# Shaping a nanobody against a CysB-like regulator

The target, a CysB-like transcriptional regulator from Pseudomonadota (possibly one domain of it): MKLQQLKYALEVYRHNLNVSEAAEALFTSQPGISKQIKLLEEEIGIQIFIRSGKRVVSVSQPGKVVLDIAERILRDVQNIKISAASLPDRTAVR

The starting nanobody: QVQLVESGGGSVQAGGSLRLSCAASGYTSSVYAYGWFRQAPGKEREGVAALDRIVDIAYYADSVKGRFTVSLDNAKNTVYLQMNSLKPEDTALYYCAAIDPIDGGYRSASTYDYWGQGTQVTVSA

Predicted complex (target, then binder):
């Protein structure tokens, strides 16, 4: 599972399920973003997005839970970087 | 909170190279992503490149792919834009920008919270 895949799923959600708008916003292609989201869905064993043909039409119930957790994951990665920047020299022994 | 200062702009002939620098200071550990924008006279400001610090991926507008490279020196808190094979249409005022909160994409200027003053790049035929 890659942080990029979580970011891509969140951006599709934030762009009202419009994958083309999300791809433009992320400086990437629609095929590229769709591939990464499908790889994420395969790894976690659920569909985050419900599709009709090629179009994303809704978020699944488990998808809503995954998207909420994904946002927290990315925020916590950012918080790690914030906390590490405020730490003194880490030469101390446990 | 975050201050950004661009440098490295100038004049160059077509086919030449320039390297822009963006020195970041202040609360830089909170920065989610850095972006480079440019604005030519009479045109709207456009996104050129972005570097996401959390997912550690660089992105590029189609017009500059293969010619421009964005990078970050974490020790110096400095973002670079290496511009190769420059064309007259690359002539613009180039801005460095930063996103603090994890929110939105990289292409739209409205997503960015902090901005530098810009550095001029002029590419002559």
């Amino acid at each position: 599972m890659k942080l990029q895949q979580l970011k891509y799923a969140l951006e599709v959600y934030r762009h009202n399920l419009n994958v083309s708008e999300a791809a433009e916003a992320l400086f990437t292609s629609q095929p590229g973003i769709s591939k990464q989201i499908k790889l994420l869905e395969e790894e976690i064993g659920i569909q985050i997005f419900i599709r009709s043909g090629k179009r994303v039409v809704s978020v699944s119930q488990p998808g809503k839970v995954v998207l909420d957790i994904a946002e927290r994951i990315l925020r916590d990665v950012q918080n790690i970087k914030i906390s590490a920047a405020s730490l003194p020299d880490r030469t101390a022994v446990r | 909170q975050v201050q950004l200062v661009e440098s490295g702009g100038g004049s160059v002939q077509a086919g030449g190279s320039l390297r822009l620098s963006c020195a970041a200071s202040g609360y830089t550990s909170s920065v989610y992503a850095y972006g480079w924008f440019r604005q030519a006279p009479g045109k709207e400001r456009e996104g050129v490149a972005a570097l996401d610090r959390i997912v550690d991926i660089a992105y590029y507008a189609d017009s500059v792919k293969g010619r421009f490279t964005v990078s970050l020196d974490n020790a110096k808190n400095t973002v670079y834009l290496q511009m190769n094979s420059l064309k007259p249409e690359d002539t613009a005022l180039y801005y460095c920008a930063a996103i603090d909160p994890i929110d939105g994409g990289y292409r739209s200027a409205s997503t960015y919270d902090y901005w530098g003053q810009g550095t001029q790049v002029t590419v002559s035929a």

The site is largely helical. On the target, it includes a charged patch around Lys7 and Glu11, a stretch from Glu24 to the loop residue Phe27, and a helix face from Leu74 to Ile82. Numbering is sequential along each chain, with no antibody scheme.

All structures and outcomes here are computed predictions, untested by experiment. Each design mutates the nanobody in the running best, initially the starting sequence.

## CDR3 and the surfaces around target Lys7 and Phe27

The first design makes Ile102→Glu in CDR3, where isoleucine rests against target Leu74 and Arg75. Computed binding goes up, and this becomes the running best. The glutamate forms salt bridges with target Lys7 and Arg14, which probably outweigh repulsion from target Glu11.

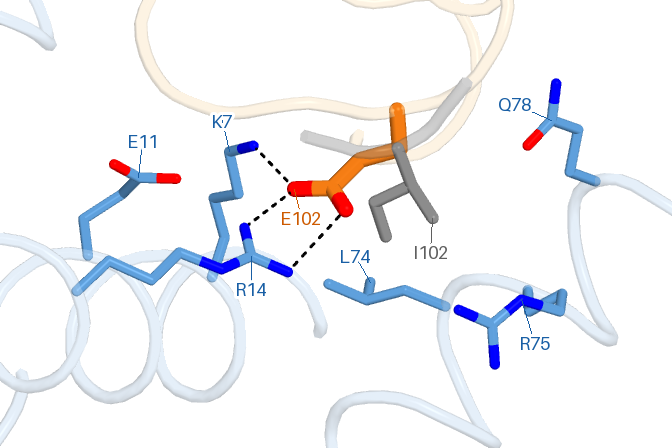
Ile102→Glu, with the old side chain gray, the new one orange, and target residues including Lys7, Glu11, Arg14 and Leu74 blue. The close-ups each come from a single predicted structure, whose polar contacts are dashed; the description keeps to bonds found in a majority of the models.

Tyr59→Asp replaces a CDR2 ring lying against target Phe27, while Asp100→Thr changes a CDR3 residue grazing target Gln78. The pair is predicted to impair binding severely, and no reliable pose emerges. Placing a charge beside the target's phenyl ring may be costly, but neither mutation is tested alone.

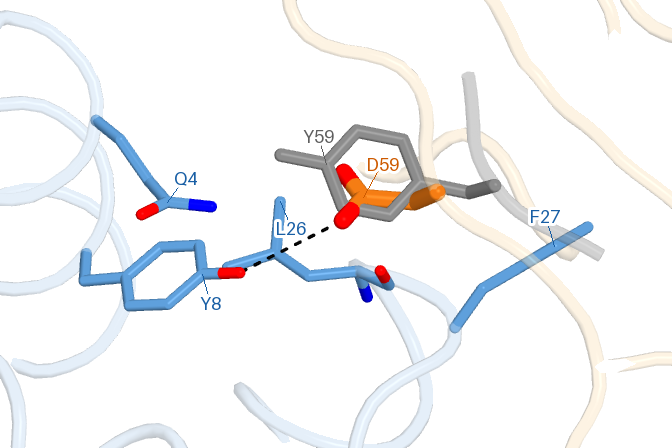
Tyr59→Asp beside target Gln4, Tyr8, Leu26 and Phe27.

Gly104→Ser adds a side chain where the CDR3 backbone hydrogen-bonds to target Lys7. Computed binding falls sharply. Serine bonds to target Glu11 instead, and binder Glu102 loses its bridge to Lys7. Even a small side chain seems to disturb this turn.

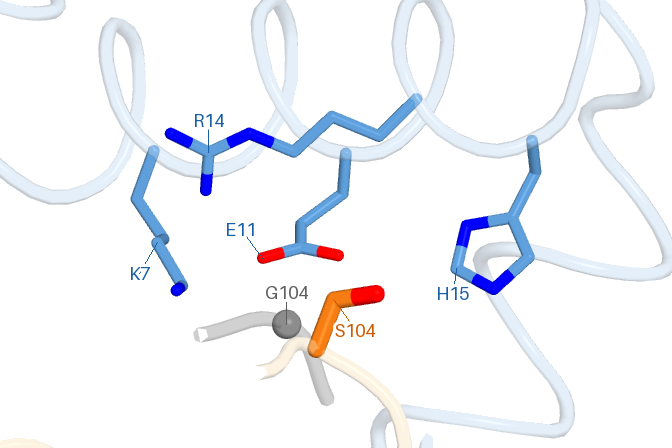
Gly104→Ser with target Lys7, Glu11, Arg14 and His15.

Tyr32→Ser in CDR1 and Tyr59→Met replace rings touching target Gln78 and Phe27, respectively. The design greatly underperforms in silico. Methionine contacts target Leu26 and Phe27, but serine hardly reaches Gln78, and binder Glu102 loses both salt bridges. One or both rings may help position CDR3.

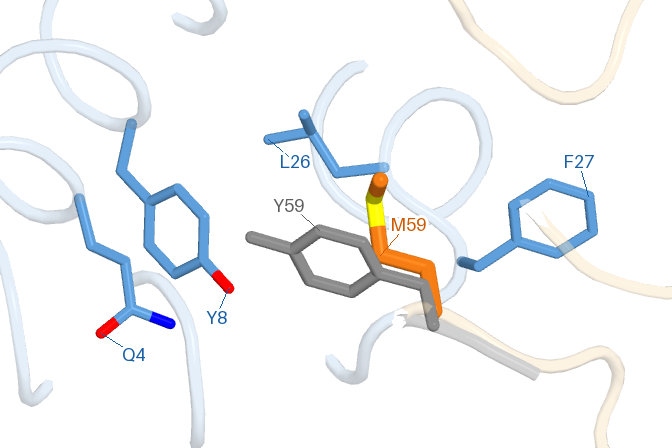
Tyr59→Met near target Gln4, Tyr8, Leu26 and Phe27.

Next come Tyr32→Asp, Gly104→Val and Arg107→Val. The tyrosine meets target Gln78, the glycine bonds to target Lys7, and the CDR3 arginine lies along target Glu24, Ala25 and Phe27, hydrogen-bonding to the backbone there. Computed binding drops steeply. No dependable pose remains to apportion blame, though the result fits a preference for glycine at 104.

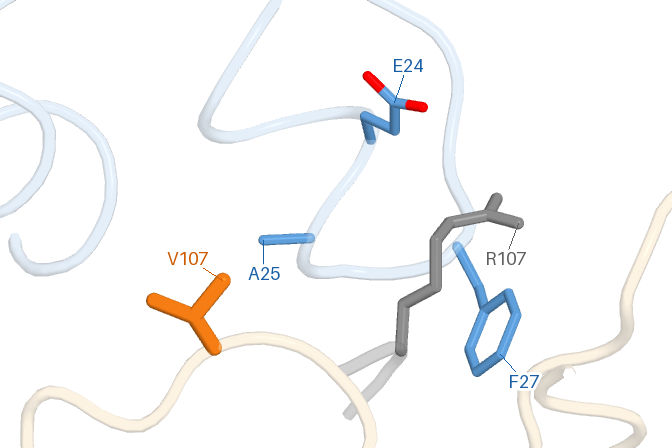
Arg107→Val, laid onto the earlier design's pose, with target Glu24, Ala25 and Phe27.

Tyr59→His puts a different ring against target Phe27. Computed binding is essentially unchanged, so the running best keeps tyrosine. Histidine preserves the contact, suggesting that a smaller aromatic ring can serve here.

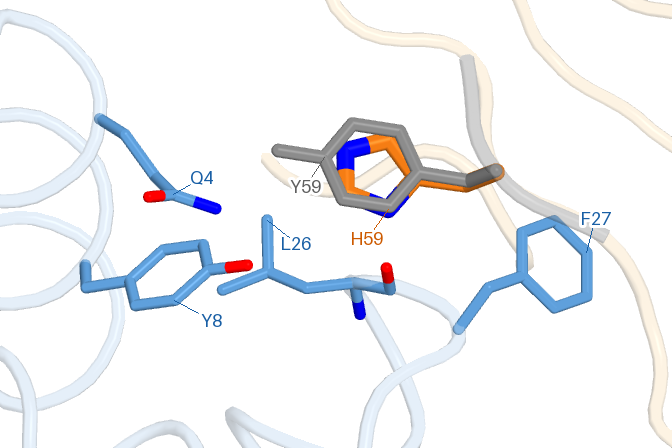
Tyr59→His alongside target Gln4, Tyr8, Leu26 and Phe27.

## The CDR1 rim and the body of CDR3

Ser29→Gly, Val31→Ile and Tyr34→Phe all alter CDR1. The serine skims target Lys81, Ile82 and Ala85, the valine skims target Gln78, and the tyrosine has no lasting contact. The combination is predicted to impair binding. Gly29 stays marginal, the other two make no stable contact, and binder Tyr106 replaces Gly104 in hydrogen-bonding to target Lys7. The cost may come indirectly, through loop shape.

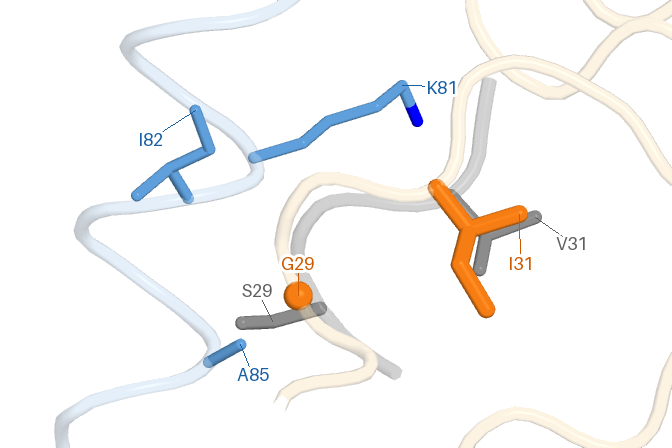
Ser29→Gly and Val31→Ile with target Lys81, Ile82 and Ala85.

Tyr59→Trp enlarges the ring on target Phe27. With it, Tyr106→Gly removes a CDR3 side chain touching target Lys7, Leu26 and Phe27, at a residue whose backbone pairs with target Ala25. Computed binding collapses, leaving no trustworthy pose. Lost packing and a looser CDR3 are plausible causes, though tryptophan's bulk may contribute.

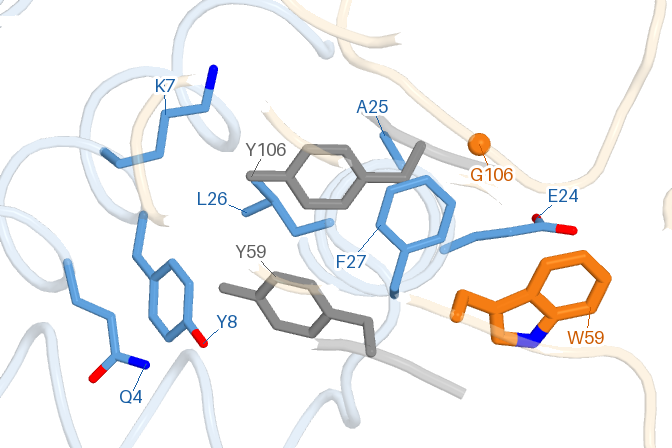
Tyr106→Gly and Tyr59→Trp among target residues including Lys7, Ala25, Leu26 and Phe27.

Thr111→Asn changes a CDR3 position with no persistent target contact. The design underperforms in silico. Asparagine also stays clear of the target, while binder Tyr32 leaves target Gln78 and binder Tyr59 gains target Leu26. These distant shifts do not clearly explain the loss.

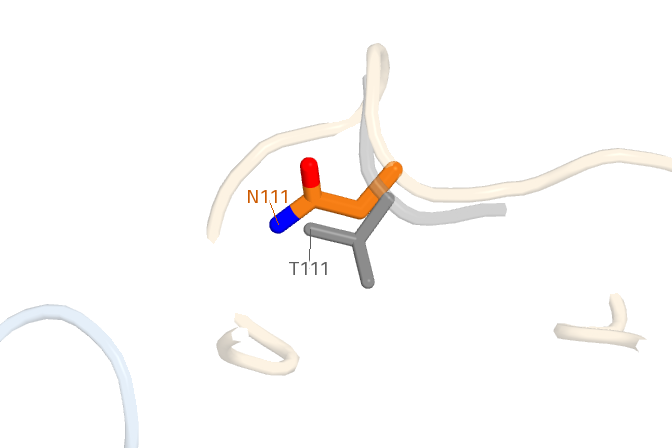
Thr111→Asn, with no target residue near enough to draw.

Gly104→Arg and Tyr106→Met alter two residues that meet target Lys7, the tyrosine also covering target Leu26 and Phe27. Computed binding goes far down. Arginine finds no stable partner, methionine keeps only target Phe27 and the backbone bond to Ala25, and binder Glu102 loses its Lys7 bridge. Crowding of the turn and thinner packing could both matter.

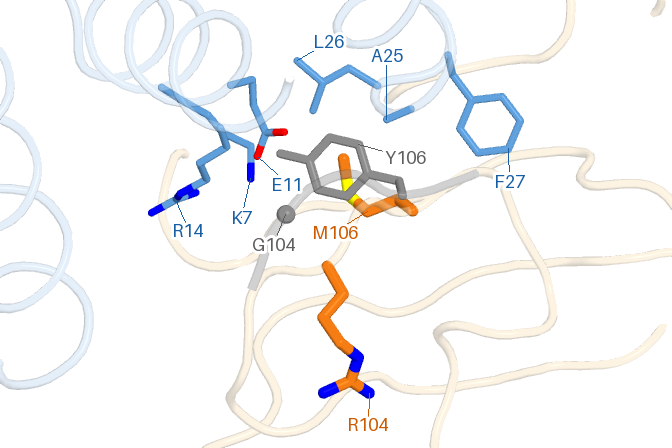
Gly104→Arg and Tyr106→Met with target residues including Lys7, Glu11, Leu26 and Phe27.

## CDR2 and CDR3 along the target helices

Arg53→Thr in CDR2 accompanies Pro101→Gly and Asp103→Phe in CDR3. The arginine brushes target Lys81, the proline brushes target Gln78, and the aspartate has no regular partner. The set is predicted to impair binding. Threonine hydrogen-bonds to Lys81, and phenylalanine contacts target Leu74, Arg75 and Gln78 while its backbone bonds to target Arg14. However, binder Ser30, Tyr32 and Ala61 lose packing, so the local gains may compromise the wider fit.

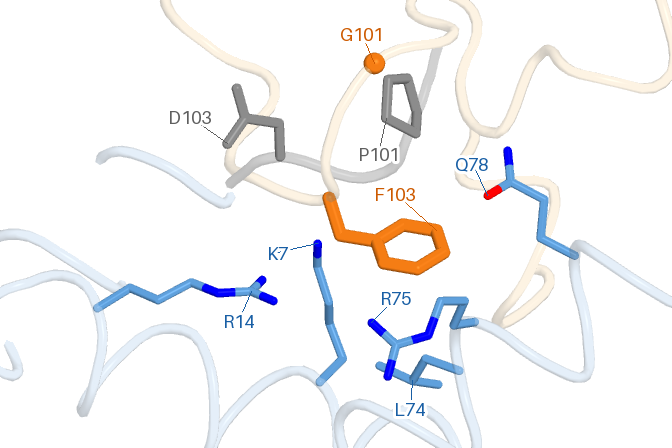
Asp103→Phe and Pro101→Gly near target Lys7, Arg14, Leu74, Arg75 and Gln78.

Asp100→Arg and Pro101→Asn change two residues at the edge of target Gln78, and Asp103→Glu lengthens the unpartnered acid. The design outperforms the running best in silico, and all three mutations carry forward. The Arg100 backbone bonds to Gln78, Asn101 remains peripheral, and Glu103 just reaches target Arg14. Binder Val55 and Glu102 now press against target Lys7. The loop may be better seated, but no single mutation can be credited.

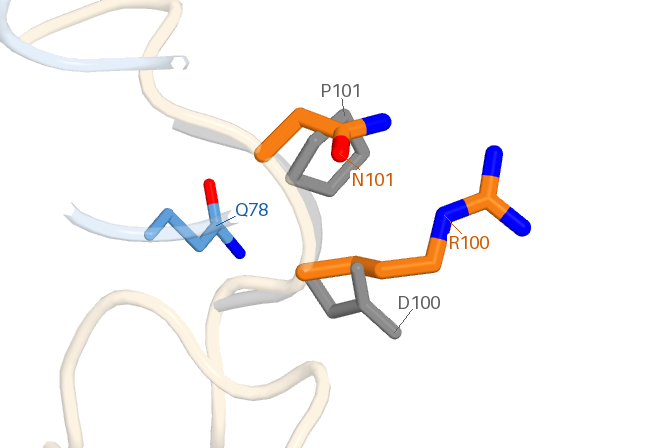
Asp100→Arg and Pro101→Asn beside target Gln78.

Ile57→Arg changes a CDR2 residue resting on target Gln4. It is predicted to improve binding and joins the running best. Arginine touches the same residue, so the contacts leave the gain unexplained. A long, polar-tipped side chain may simply suit glutamine better.

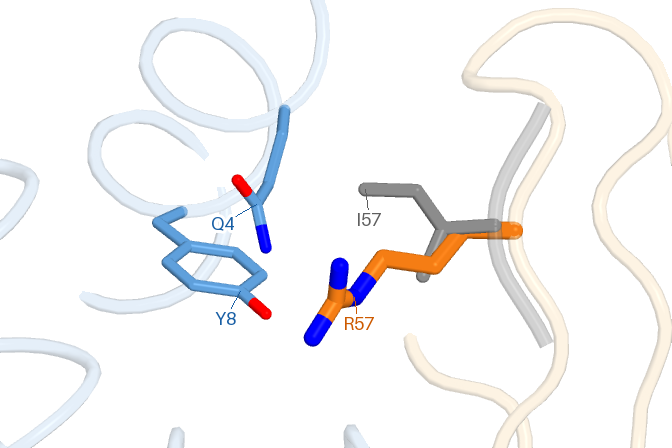
Ile57→Arg with target Gln4 and Tyr8.

## CDR3 from target Ala25 to the charged patch

Tyr27→Ser in CDR1 and Asp52→Ala in CDR2 replace residues that lightly touch target Ile82 and Lys7, respectively. Arg107→Ser also shortens the side chain spanning target Glu24, Ala25 and Phe27. Computed binding declines greatly. Ser107 retains hydrogen bonds to the target backbone but loses packing against Glu24, and the other two positions disengage. Those bonds alone appear insufficient.

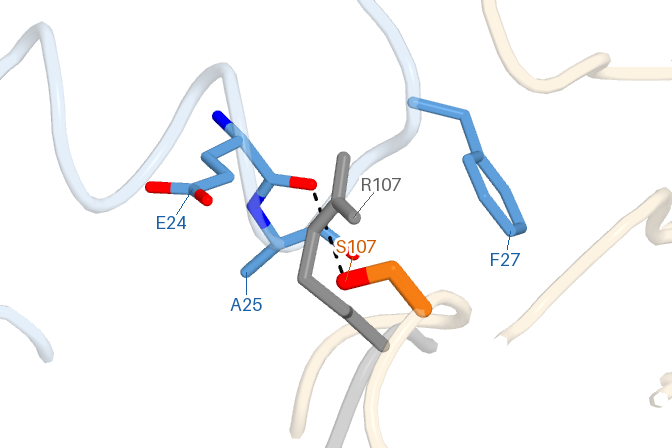
Arg107→Ser against target Glu24, Ala25 and Phe27.

Tyr32→Ala trims the ring on target Gln78, while Tyr106→Ile and Arg107→Gly replace the pair covering target Glu24 through Phe27. This design underperforms in silico by a wide margin. Both backbone bonds to target Ala25 survive, but the pair's packing disappears, and alanine scarcely meets Gln78. Again, side-chain coverage seems necessary alongside backbone pairing.

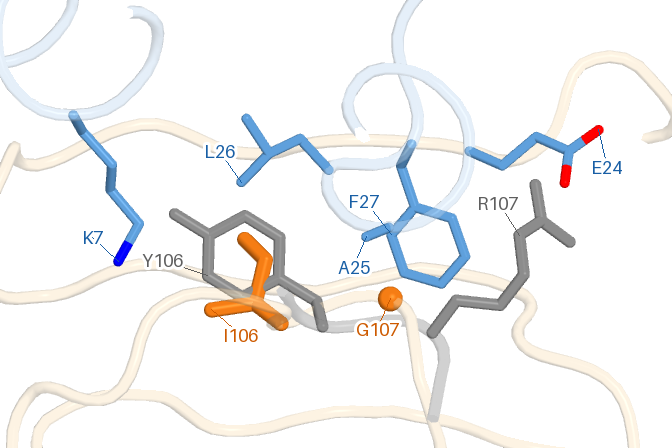
Tyr106→Ile and Arg107→Gly with target Lys7 and Glu24 through Phe27.

Glu103→Gly removes a side chain grazing target Arg14, and Thr111→Asn revisits the position outside the interface. Computed binding goes up, and both mutations are kept. Gly103 only skirts the charged patch and Asn111 still has no stable contact, but the binder gains hydrogen bonds from the Gly104 backbone to target Glu11 and from Tyr59 to target Tyr8. Glycine may let the turn settle. Thr111→Asn was unfavorable alone, but in a different background, so its role here is uncertain.

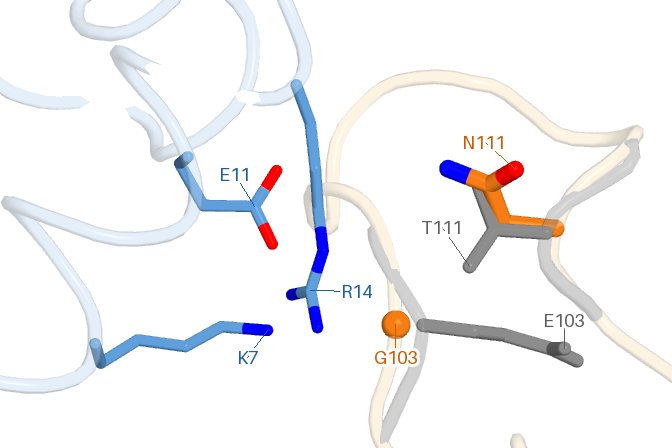
Glu103→Gly and Thr111→Asn with target Lys7, Glu11 and Arg14.

## The whole interface

This last design is the overall best and far outperforms the start in silico. It carries Ile57→Arg, Asp100→Arg, Pro101→Asn, Ile102→Glu, Asp103→Gly and Thr111→Asn.

Its sequence: QVQLVESGGGSVQAGGSLRLSCAASGYTSSVYAYGWFRQAPGKEREGVAALDRIVDRAYYADSVKGRFTVSLDNAKNTVYLQMNSLKPEDTALYYCAAIRNEGGGYRSASNYDYWGQGTQVTVSA

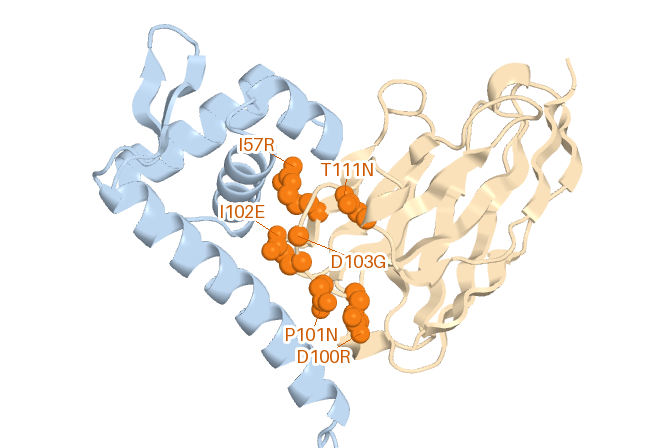
The final complex, with the target pale blue, the binder pale orange, and side chains that differ from the start as orange spheres.

At the charged patch, the predictions favor an acid at binder position 102 to bridge target Lys7 and Arg14, and glycine at 104 to present its backbone to target Lys7 and Glu11. Glycine also fits at 103.

Around target Phe27, they favor substantial side chains: binder Tyr106 and Arg107, which combine packing with backbone bonds to target Ala25, and tyrosine or histidine at 59. Binder Ser30, Tyr32 and Ile54 cover the helix around target Gln78, and arginine is preferred to isoleucine at 57.

The predictions argue against a side chain at binder position 104, and against local gains that sacrifice packing elsewhere. Shrinking binder Tyr32, Tyr106 or Arg107, or removing the ring at 59, also looks unfavorable, although that evidence comes entirely from combined mutations.